Engineer: The target is UPF0758 protein PG_0894, MPN domain, from Porphyromonas gingivalis.
Target sequence: SITDSRMAYRTISPFLTDLPQEEMWVLLLNQSGKIISMENLSRGGVSETSADVRLIMHKAVSHLASAIILAHNHPSGTVRPSEQDIQLTQRVQKAATLLGFRLNDHLIIGDDGAYFSFADEGLL
Starting binder sequence: MSVSPEVLEIVADTIRLFLRGELPMPELPSGGLSEAERREVAEFTGLKHEYRRLFERALPELEA

Folding the sequences together gives this model.
Amino acid sequence: SITDSRMAYRTISPFLTDLPQEEMWVLLLNQSGKIISMENLSRGGVSETSADVRLIMHKAVSHLASAIILAHNHPSGTVRPSEQDIQLTQRVQKAATLLGFRLNDHLIIGDDGAYFSFADEGLL
Amino acid sequence: MSVSPEVLEIVADTIRLFLRGELPMPELPSGGLSEAERREVAEFTGLKHEYRRLFERALPELEA
């Protein structure tokens, strides 16, 4: 079960380490915090467009997820969220709440074991 | 809670697709279900009823 940001990081980081481009991934979780599915949502850029939020909602509802965790990398190795990252996180959180599940965290994966957690930093 | 029109449209669209059976859903085995599988079916059915109620309340505004 995924209970905190470090556990989420350990689970997803192998898929987001040493990539040449940005990728966004989602972890779909059941009520006990176990992973139902881990899915790649995009390659080549993170976008807060309505299409990205729609895809996340469709996947979560179709899998009956109780919670989700978003994760993406910055090829630069830095972990500071962009304004687009913040906007996406807010839109996903609001949509998930209306649909009856939770956005538990959004992780940004950088170099050398560094990561940023929206939940840990109080942005969720 | 302030929610943008774009977010509301996404939520309504997601509910509509779910109710129409147009979202890919987990397959459940035919025949004997385990206790865990029975809980998943109950959860799916409960969510379907909840979303139908919500969508019917909002539907006239969305179609106007």

Analyst: Binding here is a structure prediction model's estimate; no assay has measured it.

Engineer: The starting design is the incumbent. Take A42->Y with K48->Y, both in the binder's helix 2. What happens to binding?

Analyst: It likely goes down, by a large margin, so the starting design stays the incumbent. Neither A42 nor K48 has a steady target contact, and with two tyrosines the model no longer settles on a reliable pose. The contacts don't explain the drop, and the pair can't be separated.

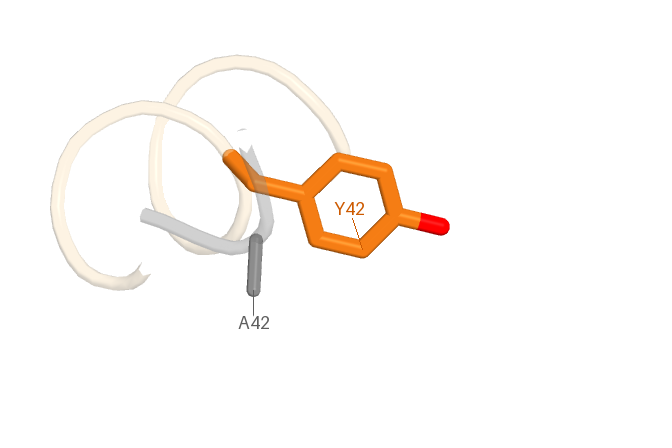
A42->Y, with the old side chain in gray and the new one in orange, laid onto the earlier pose; no target residue, which would be blue, is close enough to be drawn. Each close-up shows one of several predicted models, with close polar atoms joined by dashes; the discussion ignores those that don't recur across predictions.

Engineer: Next is V3->E, in the loop before helix 1. Harmful or helpful?

Analyst: Helpful, apparently, and by a lot: this design becomes the incumbent. V3 sits against the target's L98, while E3 only grazes it. Elsewhere, the binder's L47 and Y51 now rest on the target's L64, and Y51's side chain hydrogen-bonds to the backbone of A65 instead of L99. Glutamate's negative charge may suit a neighborhood that includes the target's basic K94, but no direct contact between them is predicted.

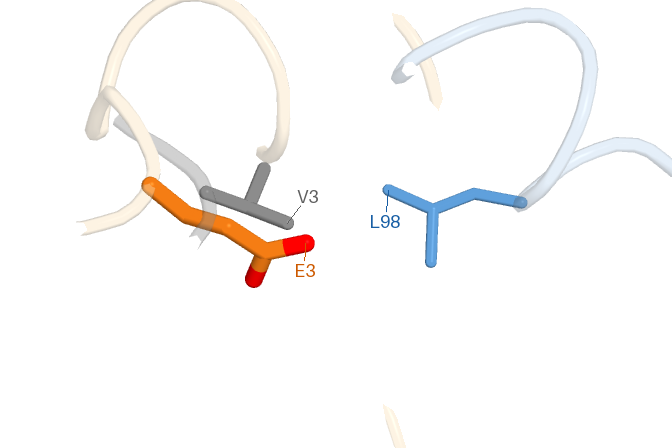
V3->E beside the target's L98.

Engineer: On that incumbent, F44->K in helix 2. Is it an improvement for binding the target?

Analyst: No, it's a large step backward in the predictions, and the incumbent stays. F44 lies against the target's L64; K44 has no steady contact. The pose shifts too, and the binder's M25, L47 and Y51 all lose L64. A likely reason is that a charged lysine can't replace a greasy aromatic ring against leucine.

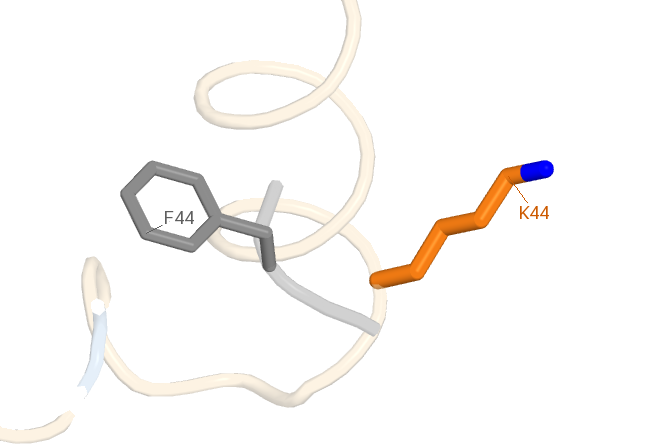
F44->K, with the old binder laid onto the new pose; no target residue is close enough to be drawn.

Engineer: T14->Q, in helix 1. What is the expected binding outcome?

Analyst: Probably much diminished binding, so this mutation is dropped. T14 touches the target's H58, V61 and L99. Q14 keeps H58 and L99 and reaches M57, but loses V61, and the binder's L23 loses H58. Glutamine is longer and more polar than threonine, which may suit this mostly greasy spot poorly.

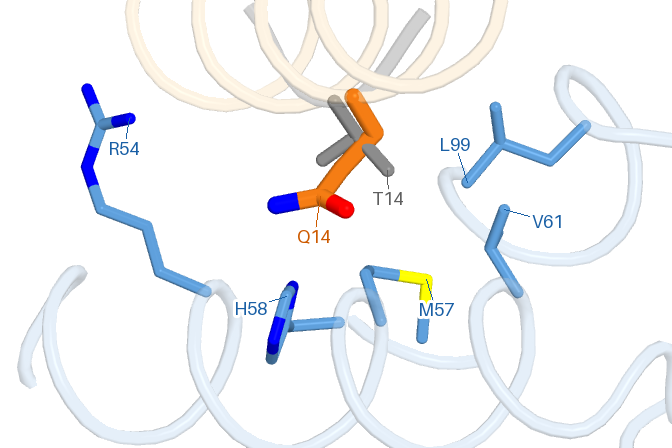
T14->Q near the target's R54, M57, H58, V61 and L99.

Engineer: True or false: relative to the incumbent, V11->T in helix 1 would favor binding.

Analyst: False; it would strongly disfavor predicted binding, and V11 stays. V11 nestles against the target's A95, L98 and L99, and the threonine design has no dependable pose. The two side chains are close in size, so the likely problem is threonine's polar hydroxyl among nonpolar neighbors.

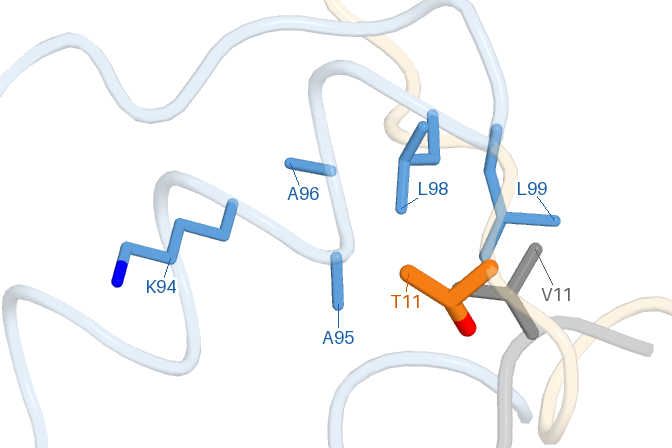
V11->T laid onto the earlier pose, near the target's K94, A95, A96, L98 and L99.

Engineer: M1->E, at the very start of the binder. What happens to binding?

Analyst: It likely stays put, and the incumbent is unchanged. M1 only brushes the target's K94, and E1 makes no steady contact at all. With so little at stake here, a flat result is unsurprising.

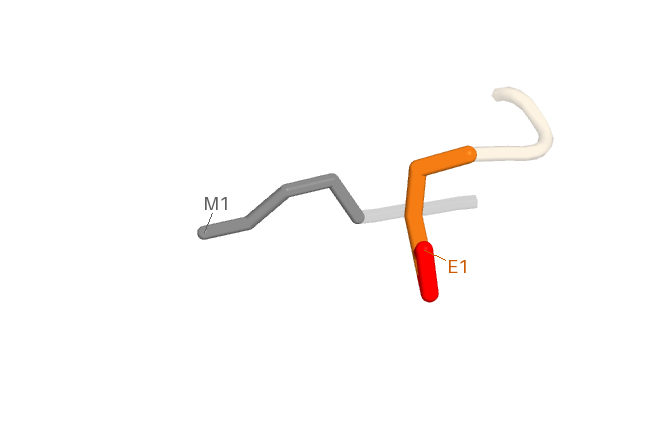
M1->E, with no target residue close enough to be drawn.

Engineer: L23->V, in the loop after helix 1. Harmful or helpful?

Analyst: Harmful, apparently, and severely; L23 is kept. L23 covers the target's H58, V61 and S62. V23 holds S62 and picks up L64, but loses the other two. The binder's F18 gains L64, while M25 loses both S62 and L64. Valine is shorter than leucine, so it probably fills this site less well.

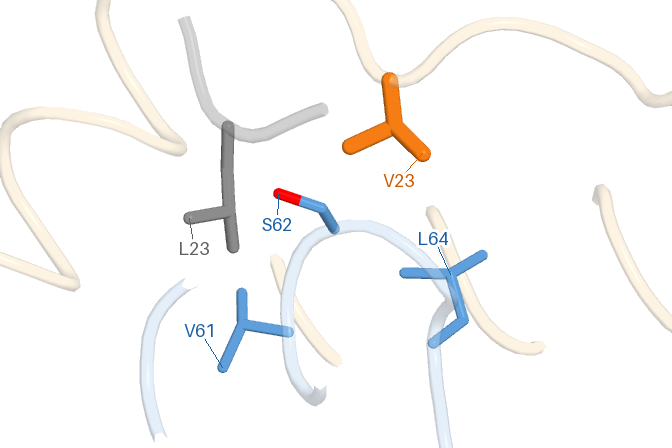
L23->V, with the old binder laid onto the new pose, near the target's V61, S62 and L64.

Engineer: Now a pair: V11->A in helix 1 and K48->Q in helix 2. Is this design an improvement over the incumbent?

Analyst: No, it's predicted to be on par, so neither mutation is carried forward. A11 gives up the target's A95 but keeps L98 and L99. Q48 grazes L64 just as K48 does. Alanine is small but still nonpolar, which may be why the contact with the two leucines survives. Since the mutations came together, a small effect of one could hide the other's.

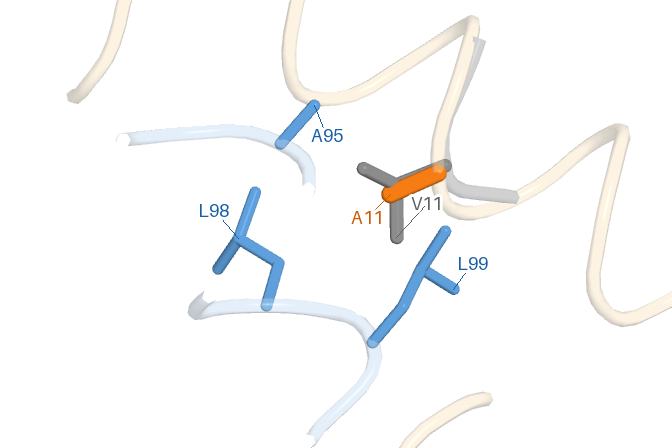
V11->A near the target's A95, L98 and L99.

Engineer: Back to the loop, with L23->D. What is the expected outcome?

Analyst: Probably far weaker binding, and the incumbent stands. D23 loses all of L23's contacts with the target's H58, V61 and S62, and the binder's M25 again lets go of S62 and L64. A short, charged side chain is likely a poor stand-in for leucine beside V61.

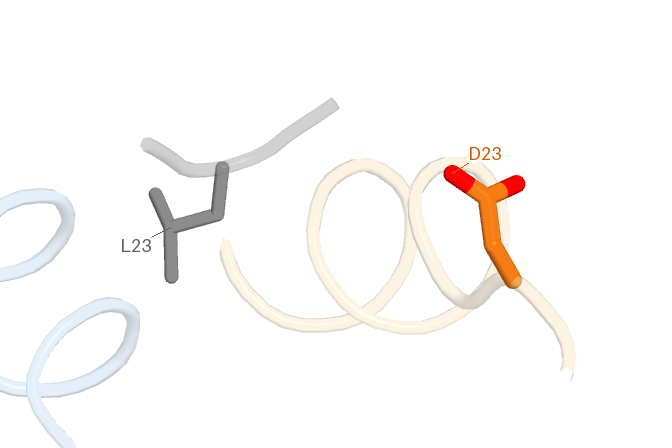
L23->D, with the old binder laid onto the new pose; no target residue is close enough to be drawn.

Engineer: True or false: K48->R with F55->I, both in helix 2, would favor binding.

Analyst: False; the pair would disfavor it heavily, by the model's estimate, and is set aside. F55 rests on the target's V61 and L99, and I55 has no steady contact. R48 loses K48's faint touch on L64. The binder's Y51 swings from L64 and the backbone of A65 to L99 and its backbone, and L47 loses L64. Losing the aromatic ring at 55 is a plausible cause, but the pair doesn't isolate it.

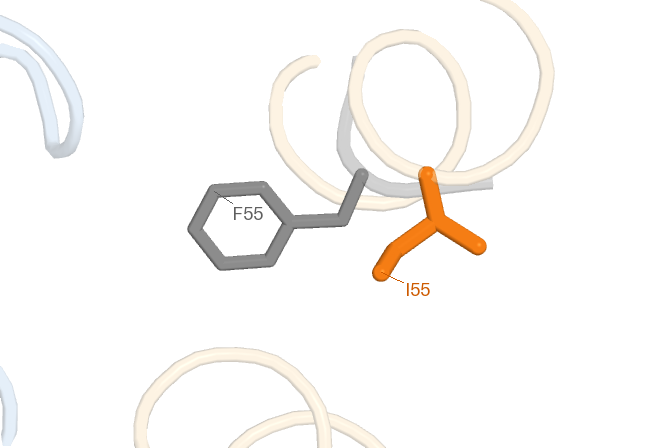
F55->I, with the old binder laid onto the new pose; no target residue is close enough to be drawn.

Engineer: K48->E and Y51->R, also in helix 2. What happens to binding?

Analyst: It likely stays put, and the incumbent remains. Y51 touches the target's V61 and L64 and hydrogen-bonds to the backbone of A65. R51 loses V61 but keeps the other two interactions, which may explain the level result. E48 still just grazes L64, and the binder's F18 gains contact with L64.

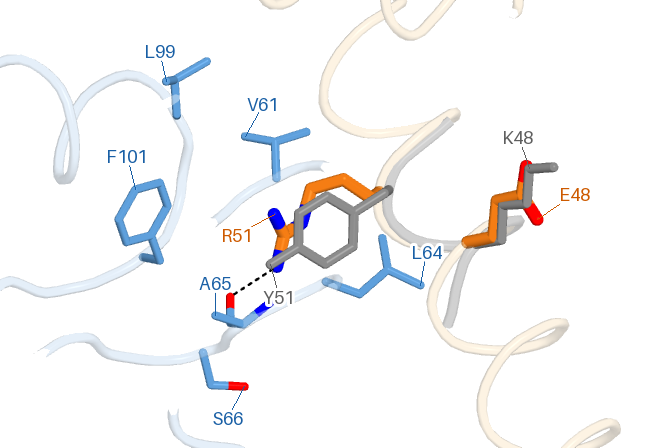
Y51->R and K48->E near the target's V61, L64, A65, S66, L99 and F101.

Engineer: D13->L in helix 1, together with F55->V in helix 2. Harmful or helpful?

Analyst: Harmful, apparently, and by a wide margin, so both are discarded. D13 forms a salt bridge with the target's R54, which an uncharged leucine can't make. F55 covers V61 and L99, and valine is smaller and not aromatic. The model finds no trustworthy pose for the pair, so the blame can't be divided.

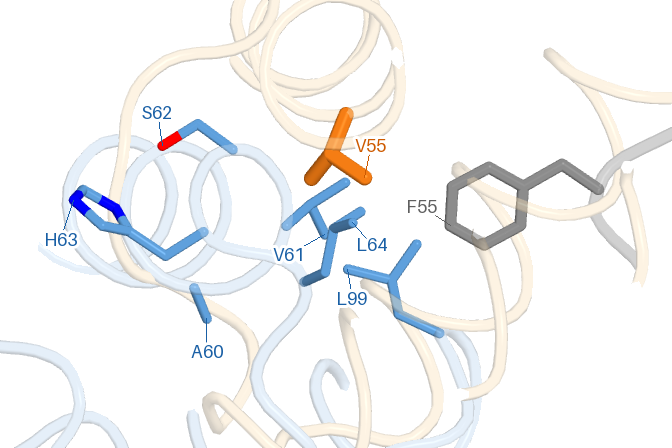
F55->V laid onto the earlier pose, near the target's A60, V61, S62, H63, L64 and L99.

Engineer: V7->I and R20->N, both in helix 1. Is this one an improvement for binding?

Analyst: No, it's a step backward in the predictions, though a less drastic one, and the incumbent holds. I7 keeps V7's contacts with the target's R91, K94 and A95, and position 20 touches nothing steadily before or after. The changes are elsewhere: the binder's Y51 trades L64 and the backbone of A65 for L99 and its backbone, and L23 loses S62. Nothing at the mutated positions explains why.

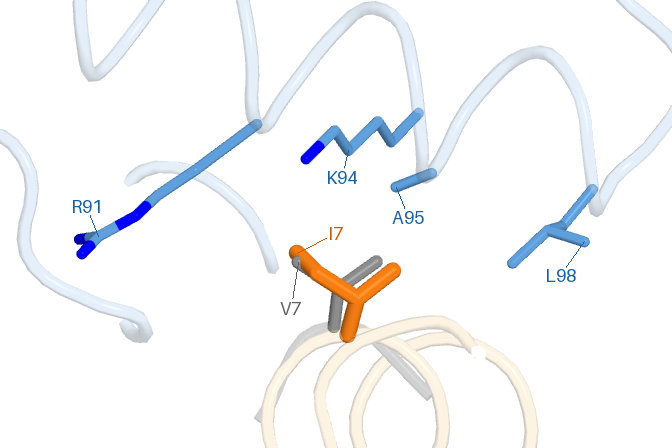
V7->I near the target's R91, K94, A95 and L98.

Engineer: E6->W in helix 1, with F55->Y in helix 2. What is the expected outcome?

Analyst: Probably greatly diminished binding, and neither mutation is kept. E6 hydrogen-bonds to the target's S50 and forms a salt bridge with R91; tryptophan has no charge to offer that arginine. F55 lies on V61 and L99, where tyrosine adds a polar hydroxyl. The pose is unreliable, and the two effects can't be told apart.

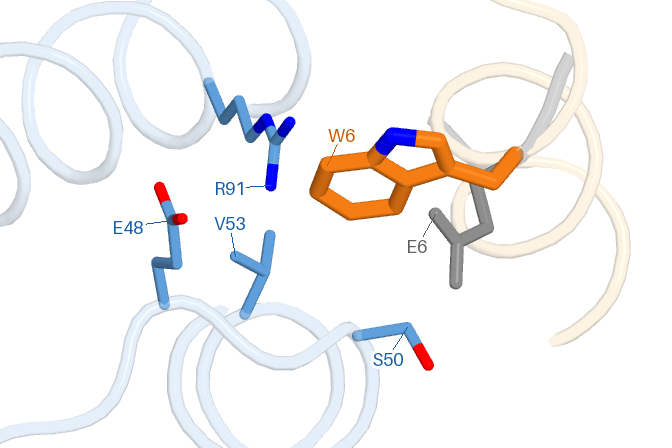
E6->W near the target's E48, S50, V53 and R91.

Engineer: True or false: L17->A in helix 1 would favor binding.

Analyst: False; predicted binding would be about unaffected, so the incumbent stays. L17 only skims the target's H58, and A17 doesn't reach it. Around it, the backbone of the binder's P24 gains a hydrogen bond to S62, while E6 loses its hydrogen bond to S50 and L23 loses S62. Trimming a side chain that contributes so little contact seems to cost little.

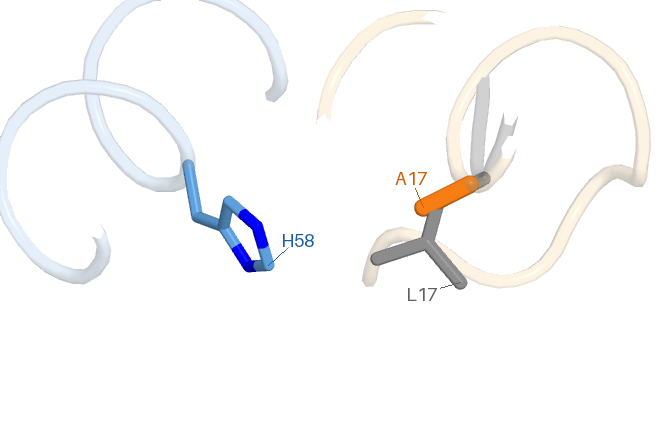
L17->A near the target's H58.

Engineer: I10->Y, in helix 1. What happens to binding?

Analyst: It likely goes down, and steeply; I10 is retained. I10 sits among the target's S50, V53, R54 and M57. With tyrosine there, the model gives no pose worth trusting. The side chain is bulkier and carries a hydroxyl, so it may not fit the space isoleucine fills.

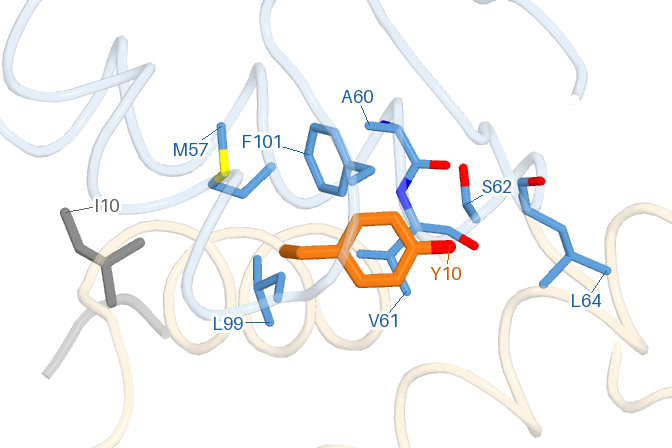
I10->Y laid onto the earlier pose, near the target's M57, A60, V61, S62, L64, L99 and F101.

Engineer: Y51->L and L54->F, both in helix 2. Harmful or helpful?

Analyst: Helpful, apparently, by a clear though not huge margin, and this design becomes the incumbent. L51 only lightly touches the target's V61, L64 and L99, and gives up Y51's hydrogen bond to the backbone of A65. L54 had no steady contact, whereas F54 lies on L99 and G100. The binder's I10 loses M57 and L47 loses L64. The new aromatic contact may outweigh those losses, but the pair doesn't prove it.

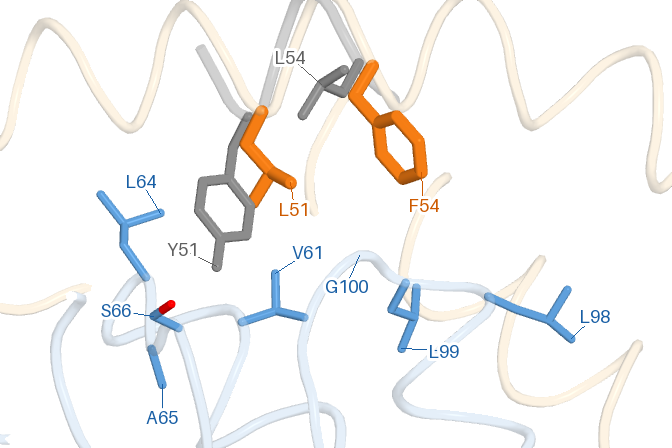
Y51->L and L54->F near the target's V61, L64, A65, S66, L98, L99 and G100.

Engineer: Which design finishes best?

Analyst: This last one, carrying V3->E, Y51->L and L54->F. It is predicted to bind far better than the starting design, with a confident interface.
Final binder sequence: MSESPEVLEIVADTIRLFLRGELPMPELPSGGLSEAERREVAEFTGLKHELRRFFERALPELEA

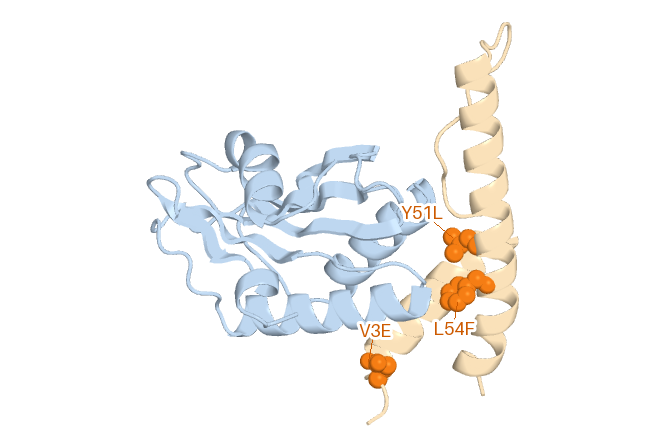
The whole final complex, with the target in pale blue, the binder in pale orange, and the side chains that differ from the start as orange spheres.

Engineer: So what does this target want from a binder?

Analyst: The predictions favor a greasy core with charged residues at chosen points. In helix 1, V11 should stay nonpolar against A95, L98 and L99: threonine does badly, while alanine holds level alongside K48->Q. I10 and T14 favor their original, compact side chains over tyrosine and glutamine. In the loop, L23 wants leucine's full size, since both valine and aspartate fail there. In helix 2, F44 needs to be greasy against L64, and lysine is a poor choice.

Engineer: And where is the evidence less direct?

Analyst: F55 looks like a place for phenylalanine, since isoleucine, valine and tyrosine all appear in much weaker designs, but always with a second mutation. The acids E6 and D13 pair with the target's R91 and R54, so keeping them is sensible, though each was also tested only in a pair. Glutamate at position 3 is favored on its own. Phenylalanine at 54 is promising, but shares its credit with leucine at 51. Positions 1 and 17 seem tolerant of the single changes tried. Above all, avoid putting polar or charged side chains against the target's V61, L64, L98 and L99 where the binder now offers a snug nonpolar one.